Biochemist: The target is bifunctional 4-hydroxy-2-oxoglutarate aldolase/2-dehydro-3-deoxy-phosphogluconate aldolase from a Chloroflexota bacterium: MTEEIAAERLVAIVRTRDPELAVPLAEAIVNGGISSIEVALTTPKALETIAELVSRFAHRVLVGAGTVRNASDAGSAIAAGARFLVSPDFDESVLDSARSAQIPYVPGALTPSEVGRILAAGIVLIKIFPAVRLGPGYLHDLLGPFPQLRPIPTGGIDFLNAADFLKAGAVALGVGSALTNGTGRSGLAGVTARTKRLKRLLAKVDGR

The starting nanobody, numbered sequentially, is: EVQLVESGGGLVQAGGSLRLSCVASGITVERHTMAWYRQPPGNERDWVATIKGPFTAYADSVKGRFTVSRDNAKNTLYLQMNSLEPEDTATYYCWDMDSGIWGQGTLVTVSS

A model of the two together, with the target as the first chain:
């Protein structure tokens, strides 16, 4: 499953305050060609959203939970059908839950000490958050002392900077607001269109 | 040949309780991610509860009132529904996430 995340090079993040939009937003993203979806647990009805996406898409879409910060959140997300767990930070109880359920855990870090701690726990796929605050040069510099790091920059990733982060050594990108920001039900076709556009952009970085 | 057979539905007054059962064959409920879904009349199928190993999760609308459990010896999944409300009226389905197989459903009607 960590290989599936890296192979697609994109994880779309669904975070909304409207409990009725999470599933429609995720569907619009899937229709746009992204098949790794992270539902932020801060989203109202996040567990329902995870369960609905799993039942609708089965194995066509890798559905995970984001903002998983403690064992209770991890257990609930796993039970709802999440196939990977993501957090802005690192928590050993979340790691223990993920290992018990045999699913990947992608913890977050920003600094060398945080990265080093996570690597020492045997995890190489690490969310670098909030990535845009320090830029792709920072990501490149982290890979010097930590060549085993497989970073997923997240936070502020958009059409203007996505290619730069990939060139800096990102194995995948976490993308949320660039796809979904400001969207109500009438704007879902726009989410699909932006998703397709982002996919095309990333295909060009691969030297197509 | 996975089969899931629900039972225990019926008519109940608001505030009442029901226990639904889902007898499984072709799988071991202990080893699978098992769920309850419901479809209110004229509406889409909604998630209710899931059990995977020691982990359980519930939709907000049923949390504290419904309990999912299983009896491994009987290879049976249960949904205990307490403090039922008219909004709980639906056809309830058992689902095995790992095989993708649905049961036939059992109707629960909650009258005011």
């Amino acid at each position: 499953m960590t290989e599936e995340i890296a192979a697609e090079r994109l994880v779309a993040i669904v975070r909304t305050r409207d409990p009725e939009l999470a599933v429609p937003l995720a569907e619009a993203i899937v229709n746009g060609g992204i098949s790794s979806i992270e539902v932020a647990l801060t989203t109202p009805k996040a567990l329902e959203t995870i369960a609905e996406l799993v039942s609708r898409f089965a194995h066509r879409v890798l559905v995970g939970a984001g903002t998983v910060r403690n064992a209770s959140d991890a257990g609930s997300a796993i039970a709802a059908g999440a196939r990977f767990l993501v957090s802005p930070d690192f928590d050993e109880s979340v790691l223990d839950s993920a290992r018990s359920a045999q699913i990947p855990y992608v913890p977050g870090a920003l600094t060398p000490s945080e990265v080093g701690r996570i690597l020492a726990a045997g995890i190489v796929l690490i969310k670098i958050f909030p990535a845009v605050r320090l830029g792709p040069g920072y990501l490149h510099d982290l890979l010097g002392p930590f060549p085993q790091l497989r970073p997923i920059p997240t936070g502020g990733i958009d059409f203007l900077n996505a290619a730069d982060f990939l060139k800096a050594g990102a194995v995948a990108l976490g993308v949320g607001s660039a796809l979904t920001n400001g969207t109500g039900r009438s704007g879902l076709a726009g989410v699909t269109a932006r998703t397709k556009r982002l996919k095309r952009l990333l295909a060009k970085v691969d030297g197509r | 040949e996975v089969q899931l057979v629900e039972s225990g539905g019926g008519l109940v007054q608001a505030g009442g309780s029901l226990r639904l059962s889902c007898v499984a064959s072709g799988i071991t409920v202990e080893r699978h991610t098992m769920a309850w879904y419901r479809q209110p009349p004229g509406n889409e199928r909604d998630w209710v509860a899931t059990i995977k190993g020691p982990f359980t999760a519930y939709a907000d609308s049923v949390k504290g009132r419904f309990t999912v459990s299983r009896d491994n010896a009987k290879n049976t999944l249960y949904l205990q529904m307490n403090s039922l409300e008219p909004e709980d009226t639906a056809t309830y389905y058992c689902w095995d996430m790992d095989s993708g197989i649905w049961g036939q459903g059992t109707l629960v009607t909650v009258s005011s």

Structural biologist: All structures and binding outcomes here are computed, not measured.

Biochemist: What does the nanobody substitution A59P do?

Structural biologist: Ala59, in CDR2, rests against the target's Glu48. The candidate scores level with the parent, which stays. Proline keeps that contact, so its ring seems to be tolerated.

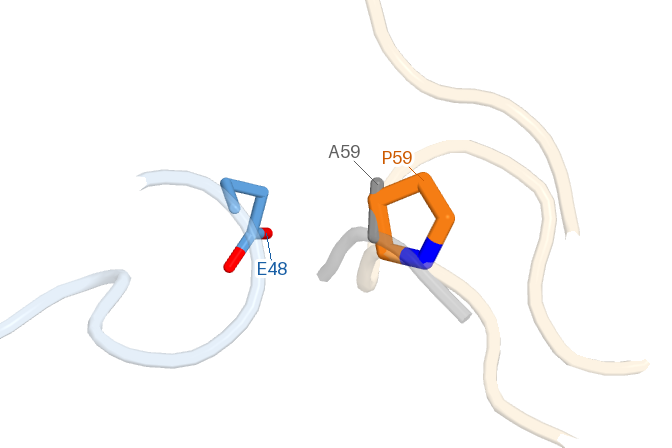
A59P beside Glu48, with the old side chain gray, the new one orange and target residues blue. Dashes in these pictures mark polar contacts in a single prediction; the text goes by what most predictions agree on, which may be fewer bonds.

Biochemist: And F55V with A57T?

Structural biologist: In CDR2, Phe55 lies against the target's Gly75 and Ile78, and Ala57 against Ser76 and Ala79. The pair is predicted to bind far worse, and no reliable pose emerges. Valine may cover too little of the helix, or threonine may crowd it.

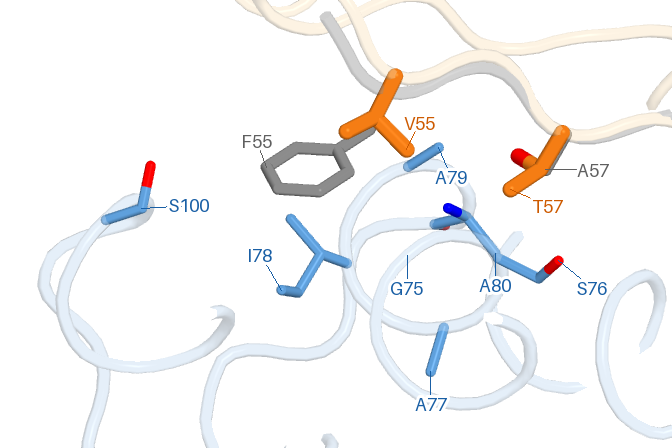
F55V and A57T overlaid on the parent's pose, near target residues Gly75 to Ala80.

Biochemist: What about T56I with G100D?

Structural biologist: Thr56, in CDR2, grazes the target's Gly75, Ser76 and Ala79, while Gly100, in CDR3, makes no consistent contact. This candidate scores above the parent and replaces it. Ile56 only brushes Ala79 and Ala57 loses Ser76, but Asp100 now meets the target's Ala58. That added contact may explain the gain, though neither substitution is isolated.

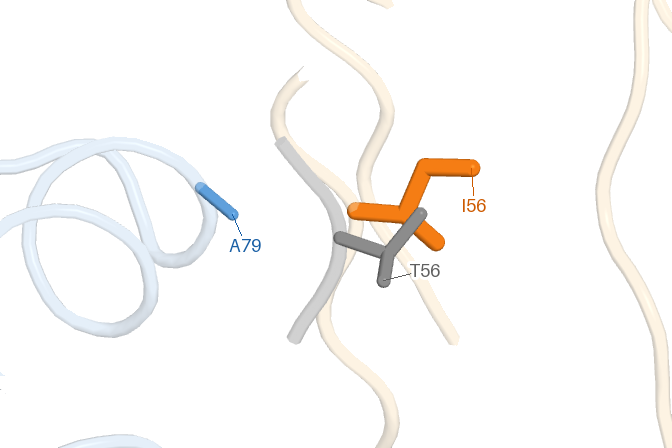
T56I beside the target's Ala79.

Biochemist: How does K52L fare?

Structural biologist: Lys52, in CDR2, touches the target's Ala101 and hydrogen-bonds to its backbone. Leucine is expected to hurt badly, and the pose becomes uncertain. Its side chain cannot donate a hydrogen bond, which probably matters here.

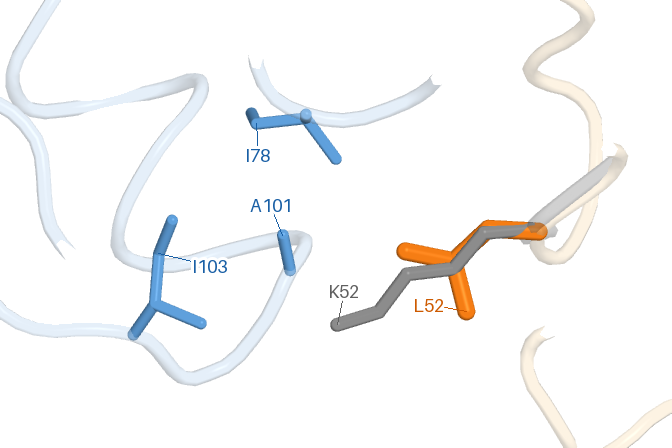
K52L overlaid on the parent's pose, near the target's Ile78, Ala101 and Ile103.

Biochemist: And K52F?

Structural biologist: It replaces the same lysine bonded to Ala101, and scores far below the parent. No dependable pose is found. Extra hydrophobic surface apparently cannot substitute for a long, flexible chain with a charged tip.

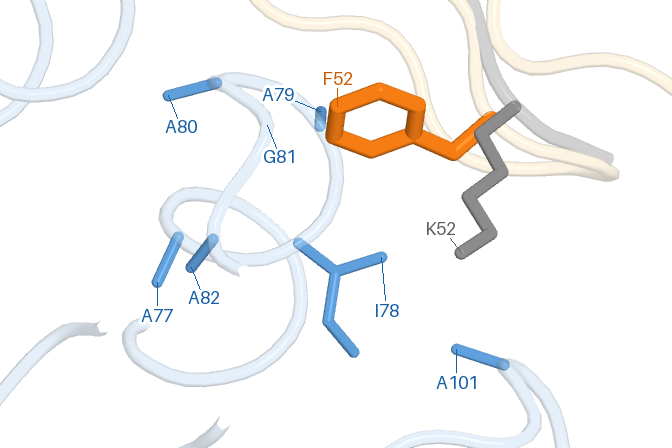
K52F overlaid on the parent's pose, near target residues Ala77 to Ala82 and Ala101.

Biochemist: What happens with M97Q?

Structural biologist: Met97, in CDR3, sits against the target's Val54 and Gly81. Glutamine is predicted to bind better, so this becomes the parent. It keeps the Val54 contact and hydrogen-bonds to the Gly81 backbone. The likely advantage is similar reach with a polar end suited to exposed loop backbone.

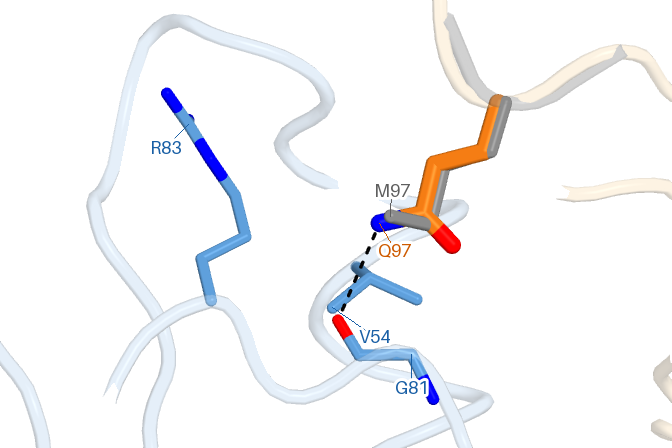
M97Q among the target's Val54, Gly81 and Arg83.

Biochemist: What about F55P?

Structural biologist: In this parent, Phe55 covers the target's Gly75, Ile78 and Ala79. Proline scores far below it, with no trustworthy pose. Glycine and alanine leave a shallow patch that a flat aromatic ring can cover. Proline probably cannot, and may also distort CDR2.

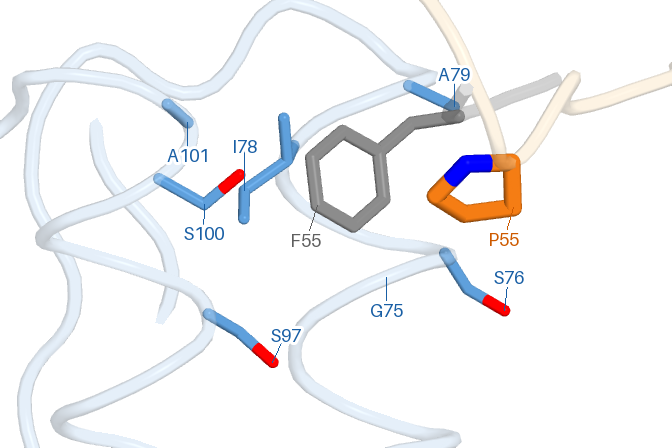
F55P overlaid on the parent's pose, near the target's Gly75, Ile78 and Ala79.

Biochemist: And Q97V with D100V?

Structural biologist: Gln97 touches the target's Val54 and bonds to Gly81, while Asp100 meets Ala58. The pair is expected to hurt. Val100 retains Ala58, but Val97 merely skims Val54 and His59, and the nanobody's Tyr37 loses its packing against Ala51. The missing Gly81 bond is a plausible cause, though either valine could contribute.

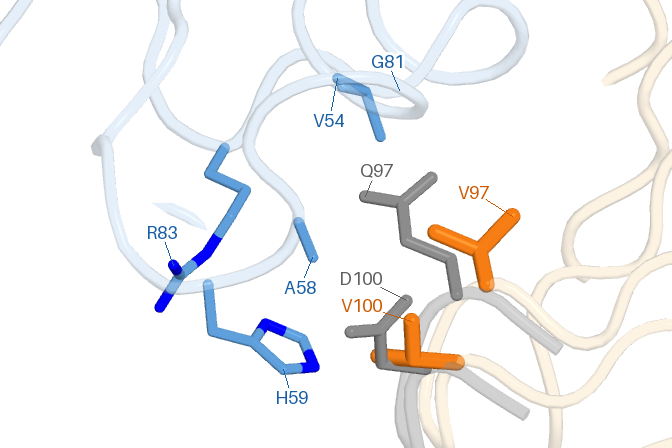
Q97V and D100V near the target's Val54, Ala58, His59 and Gly81.

Biochemist: How about D98F with D100G?

Structural biologist: Asp98, in CDR3, hydrogen-bonds through its backbone to the target's His59, and Asp100 contacts Ala58. This candidate is predicted to bind worse. Phe98 keeps the backbone bond, but Gly100 has no lasting contact, and the nanobody's Thr50 loses its bond to the Ala79 backbone. Those losses, or the removal of two negative charges, may be responsible.

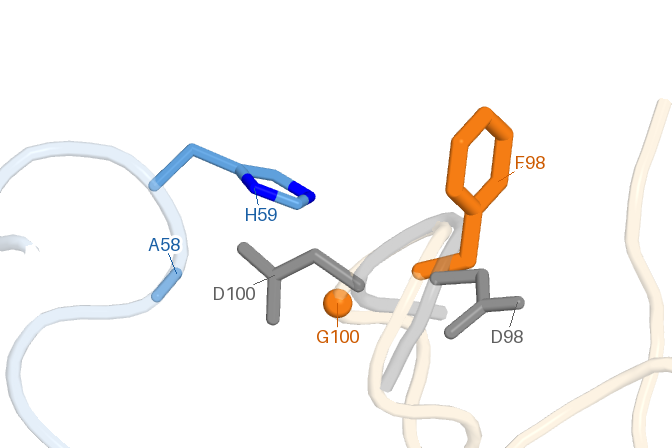
D98F and D100G beside the target's Ala58 and His59.

Biochemist: What do K52Q and W95A do together?

Structural biologist: Lys52 bonds to the target's Ala101, and Trp95, in CDR3, lies against Val54 and Ser55. The candidate scores far below the parent and has no convincing pose. Glutamine is shorter than lysine and uncharged, while alanine gives up a broad packing surface. Either loss might be enough.

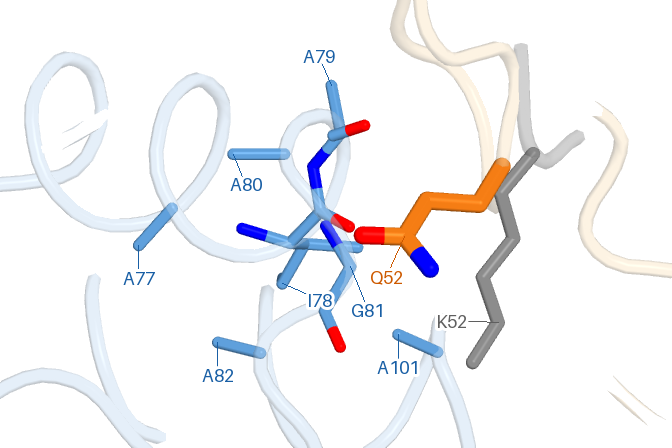
K52Q overlaid on the parent's pose, near target residues Ala77 to Ala82 and Ala101.

Biochemist: And D98R?

Structural biologist: Asp98's contact is that backbone bond to the target's His59. Arginine is predicted to bind far worse. The bond survives, but the nanobody's Trp47 loses Ala80 and Gln97 loses Val54. A bulky, oppositely charged residue may shift the binder, although the local contact does not explain so large a drop.

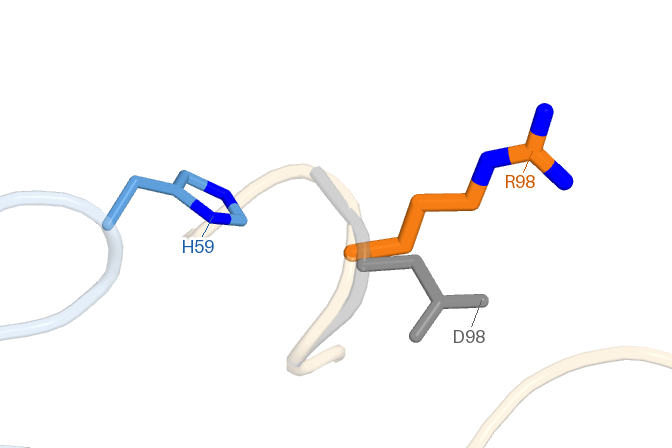
D98R beside the target's His59.

Biochemist: What about D98G?

Structural biologist: This strips the side chain from the same His59 partner, and it is expected to hurt. Again the backbone bond remains while Gln97 loses Val54. Aspartate may therefore help indirectly, through its charge or by holding CDR3 in shape.

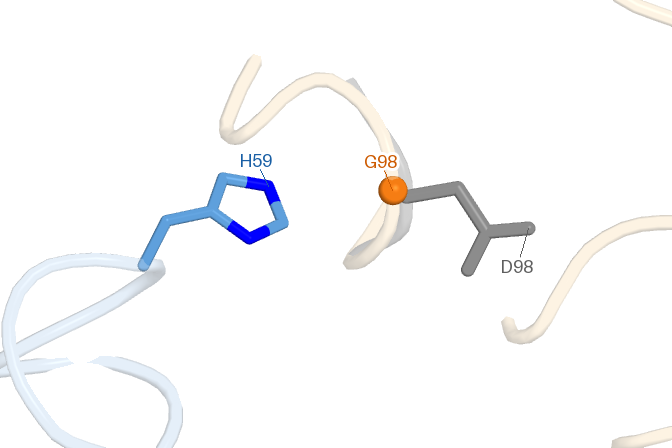
D98G beside the target's His59.

Biochemist: How do T50I and F55G fare?

Structural biologist: Thr50, in CDR2, touches the target's Ala79 and bonds to its backbone, while Phe55 covers Gly75, Ile78 and Ala79. The pair scores far below the parent, leaving the pose unresolved. Losing the hydroxyl and the aromatic ring together probably leaves CDR2 little hold on this helix.

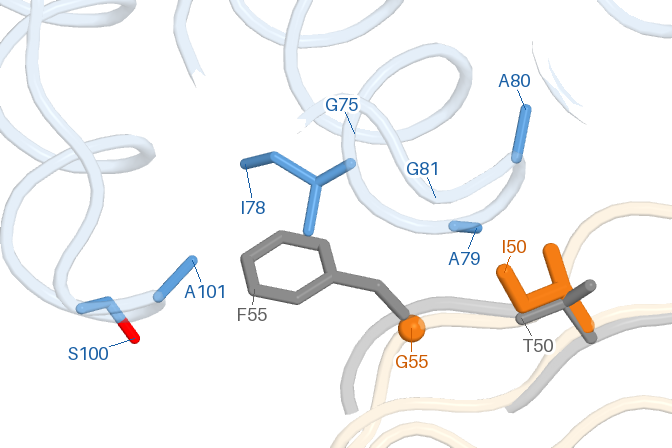
T50I and F55G overlaid on the parent's pose, near the target's Gly75, Ile78 and Ala79.

Biochemist: And Q97T with D98N?

Structural biologist: Gln97 engages the target's Val54 and Gly81, and Asp98 bonds to His59. Together the substitutions are expected to hurt greatly, and no reliable pose is found. Threonine may be too short to reach Gly81, and asparagine keeps aspartate's shape but drops its charge. Their effects cannot be separated.

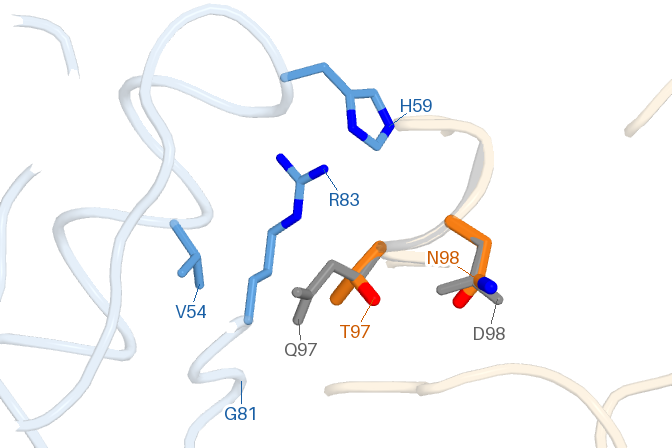
Q97T and D98N overlaid on the parent's pose, near the target's Val54, His59 and Gly81.

Biochemist: What about T50S with A59P?

Structural biologist: Thr50 touches and bonds to the target's Ala79, and Ala59 now only grazes Glu48. This candidate is predicted to bind far better and becomes the parent. Ser50 keeps both Ala79 interactions, and Pro59 settles against Glu48. Lys52 gains contact with Ile78, Ala57 with Ser76 and Gln97 with Gly81, while Phe55 and Ala57 leave Ala79.

Shedding threonine's methyl group may let CDR2 fit the helix better. A59P alone made no clear difference, but that was in an earlier parent, so the two substitutions may cooperate.

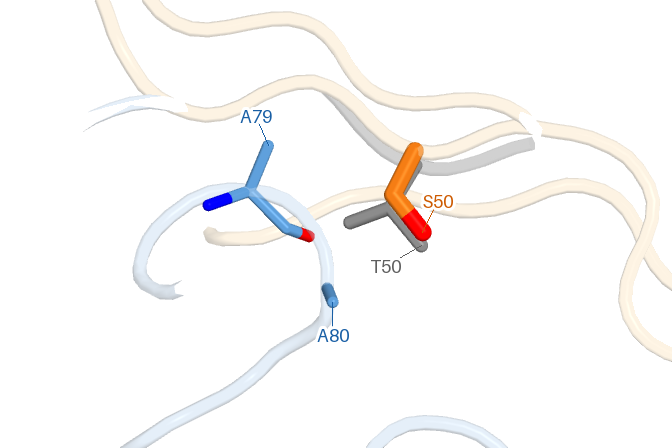
T50S beside the target's Ala79 and Ala80.

Biochemist: And D98E with D100A?

Structural biologist: Asp98 bonds to the target's His59, and Asp100 touches Ala58. The candidate scores about the same as the parent, which stays. Glu98 keeps the backbone bond, Ala100 brushes Ala58 and His59, and the nanobody's Asp60 no longer sits close to the like-charged Glu48. Keeping an acid at 98 may be why the pair is tolerated, though small gains and losses could cancel.

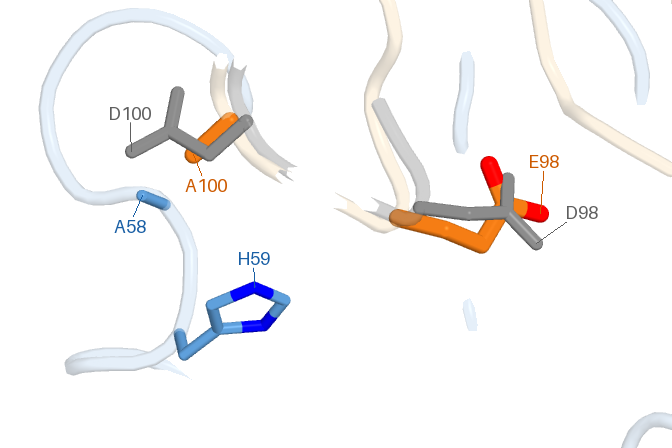
D98E and D100A beside the target's Ala58 and His59.

Biochemist: Which design comes out best overall?

Structural biologist: The one carrying T50S, T56I, A59P, M97Q and G100D. It is predicted to bind far better than the start, with a confidently modelled interface: EVQLVESGGGLVQAGGSLRLSCVASGITVERHTMAWYRQPPGNERDWVASIKGPFIAYPDSVKGRFTVSRDNAKNTLYLQMNSLEPEDTATYYCWDQDSDIWGQGTLVTVSS

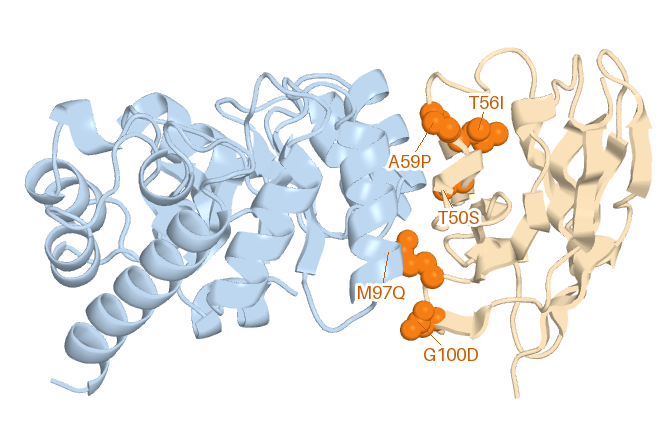
The final complex, with the target pale blue, the nanobody pale orange and side chains that differ from the start as orange spheres.

Biochemist: So what does this target want from a binder?

Structural biologist: The predictions favor broad side chains against its helices, with hydrogen bonds to exposed backbone. In CDR2, that means a small hydroxyl at 50 for the target's Ala79, lysine at 52 for Ala101, and phenylalanine at 55 over Gly75 and Ile78. Pro59 fits against Glu48. In CDR3, they favor glutamine at 97 reaching Gly81 and an acid at 98 beside His59. Trp95 covers Val54 and Ser55, though it is never changed alone, and position 100 seems more forgiving.

The framework contributes too, although no candidate varies it. Trp47 lies against the target's Leu47, Glu48, Ala51 and Ala80, Tyr37 and Trp102 meet Ser55, and Glu44 forms a salt bridge with Arg56.

The predictions argue against hydrophobic replacements for Lys52 and against arginine or glycine at 98. They also disfavor losing the aromatic ring at 55 and, on evidence from paired substitutions only, short branched residues at 97.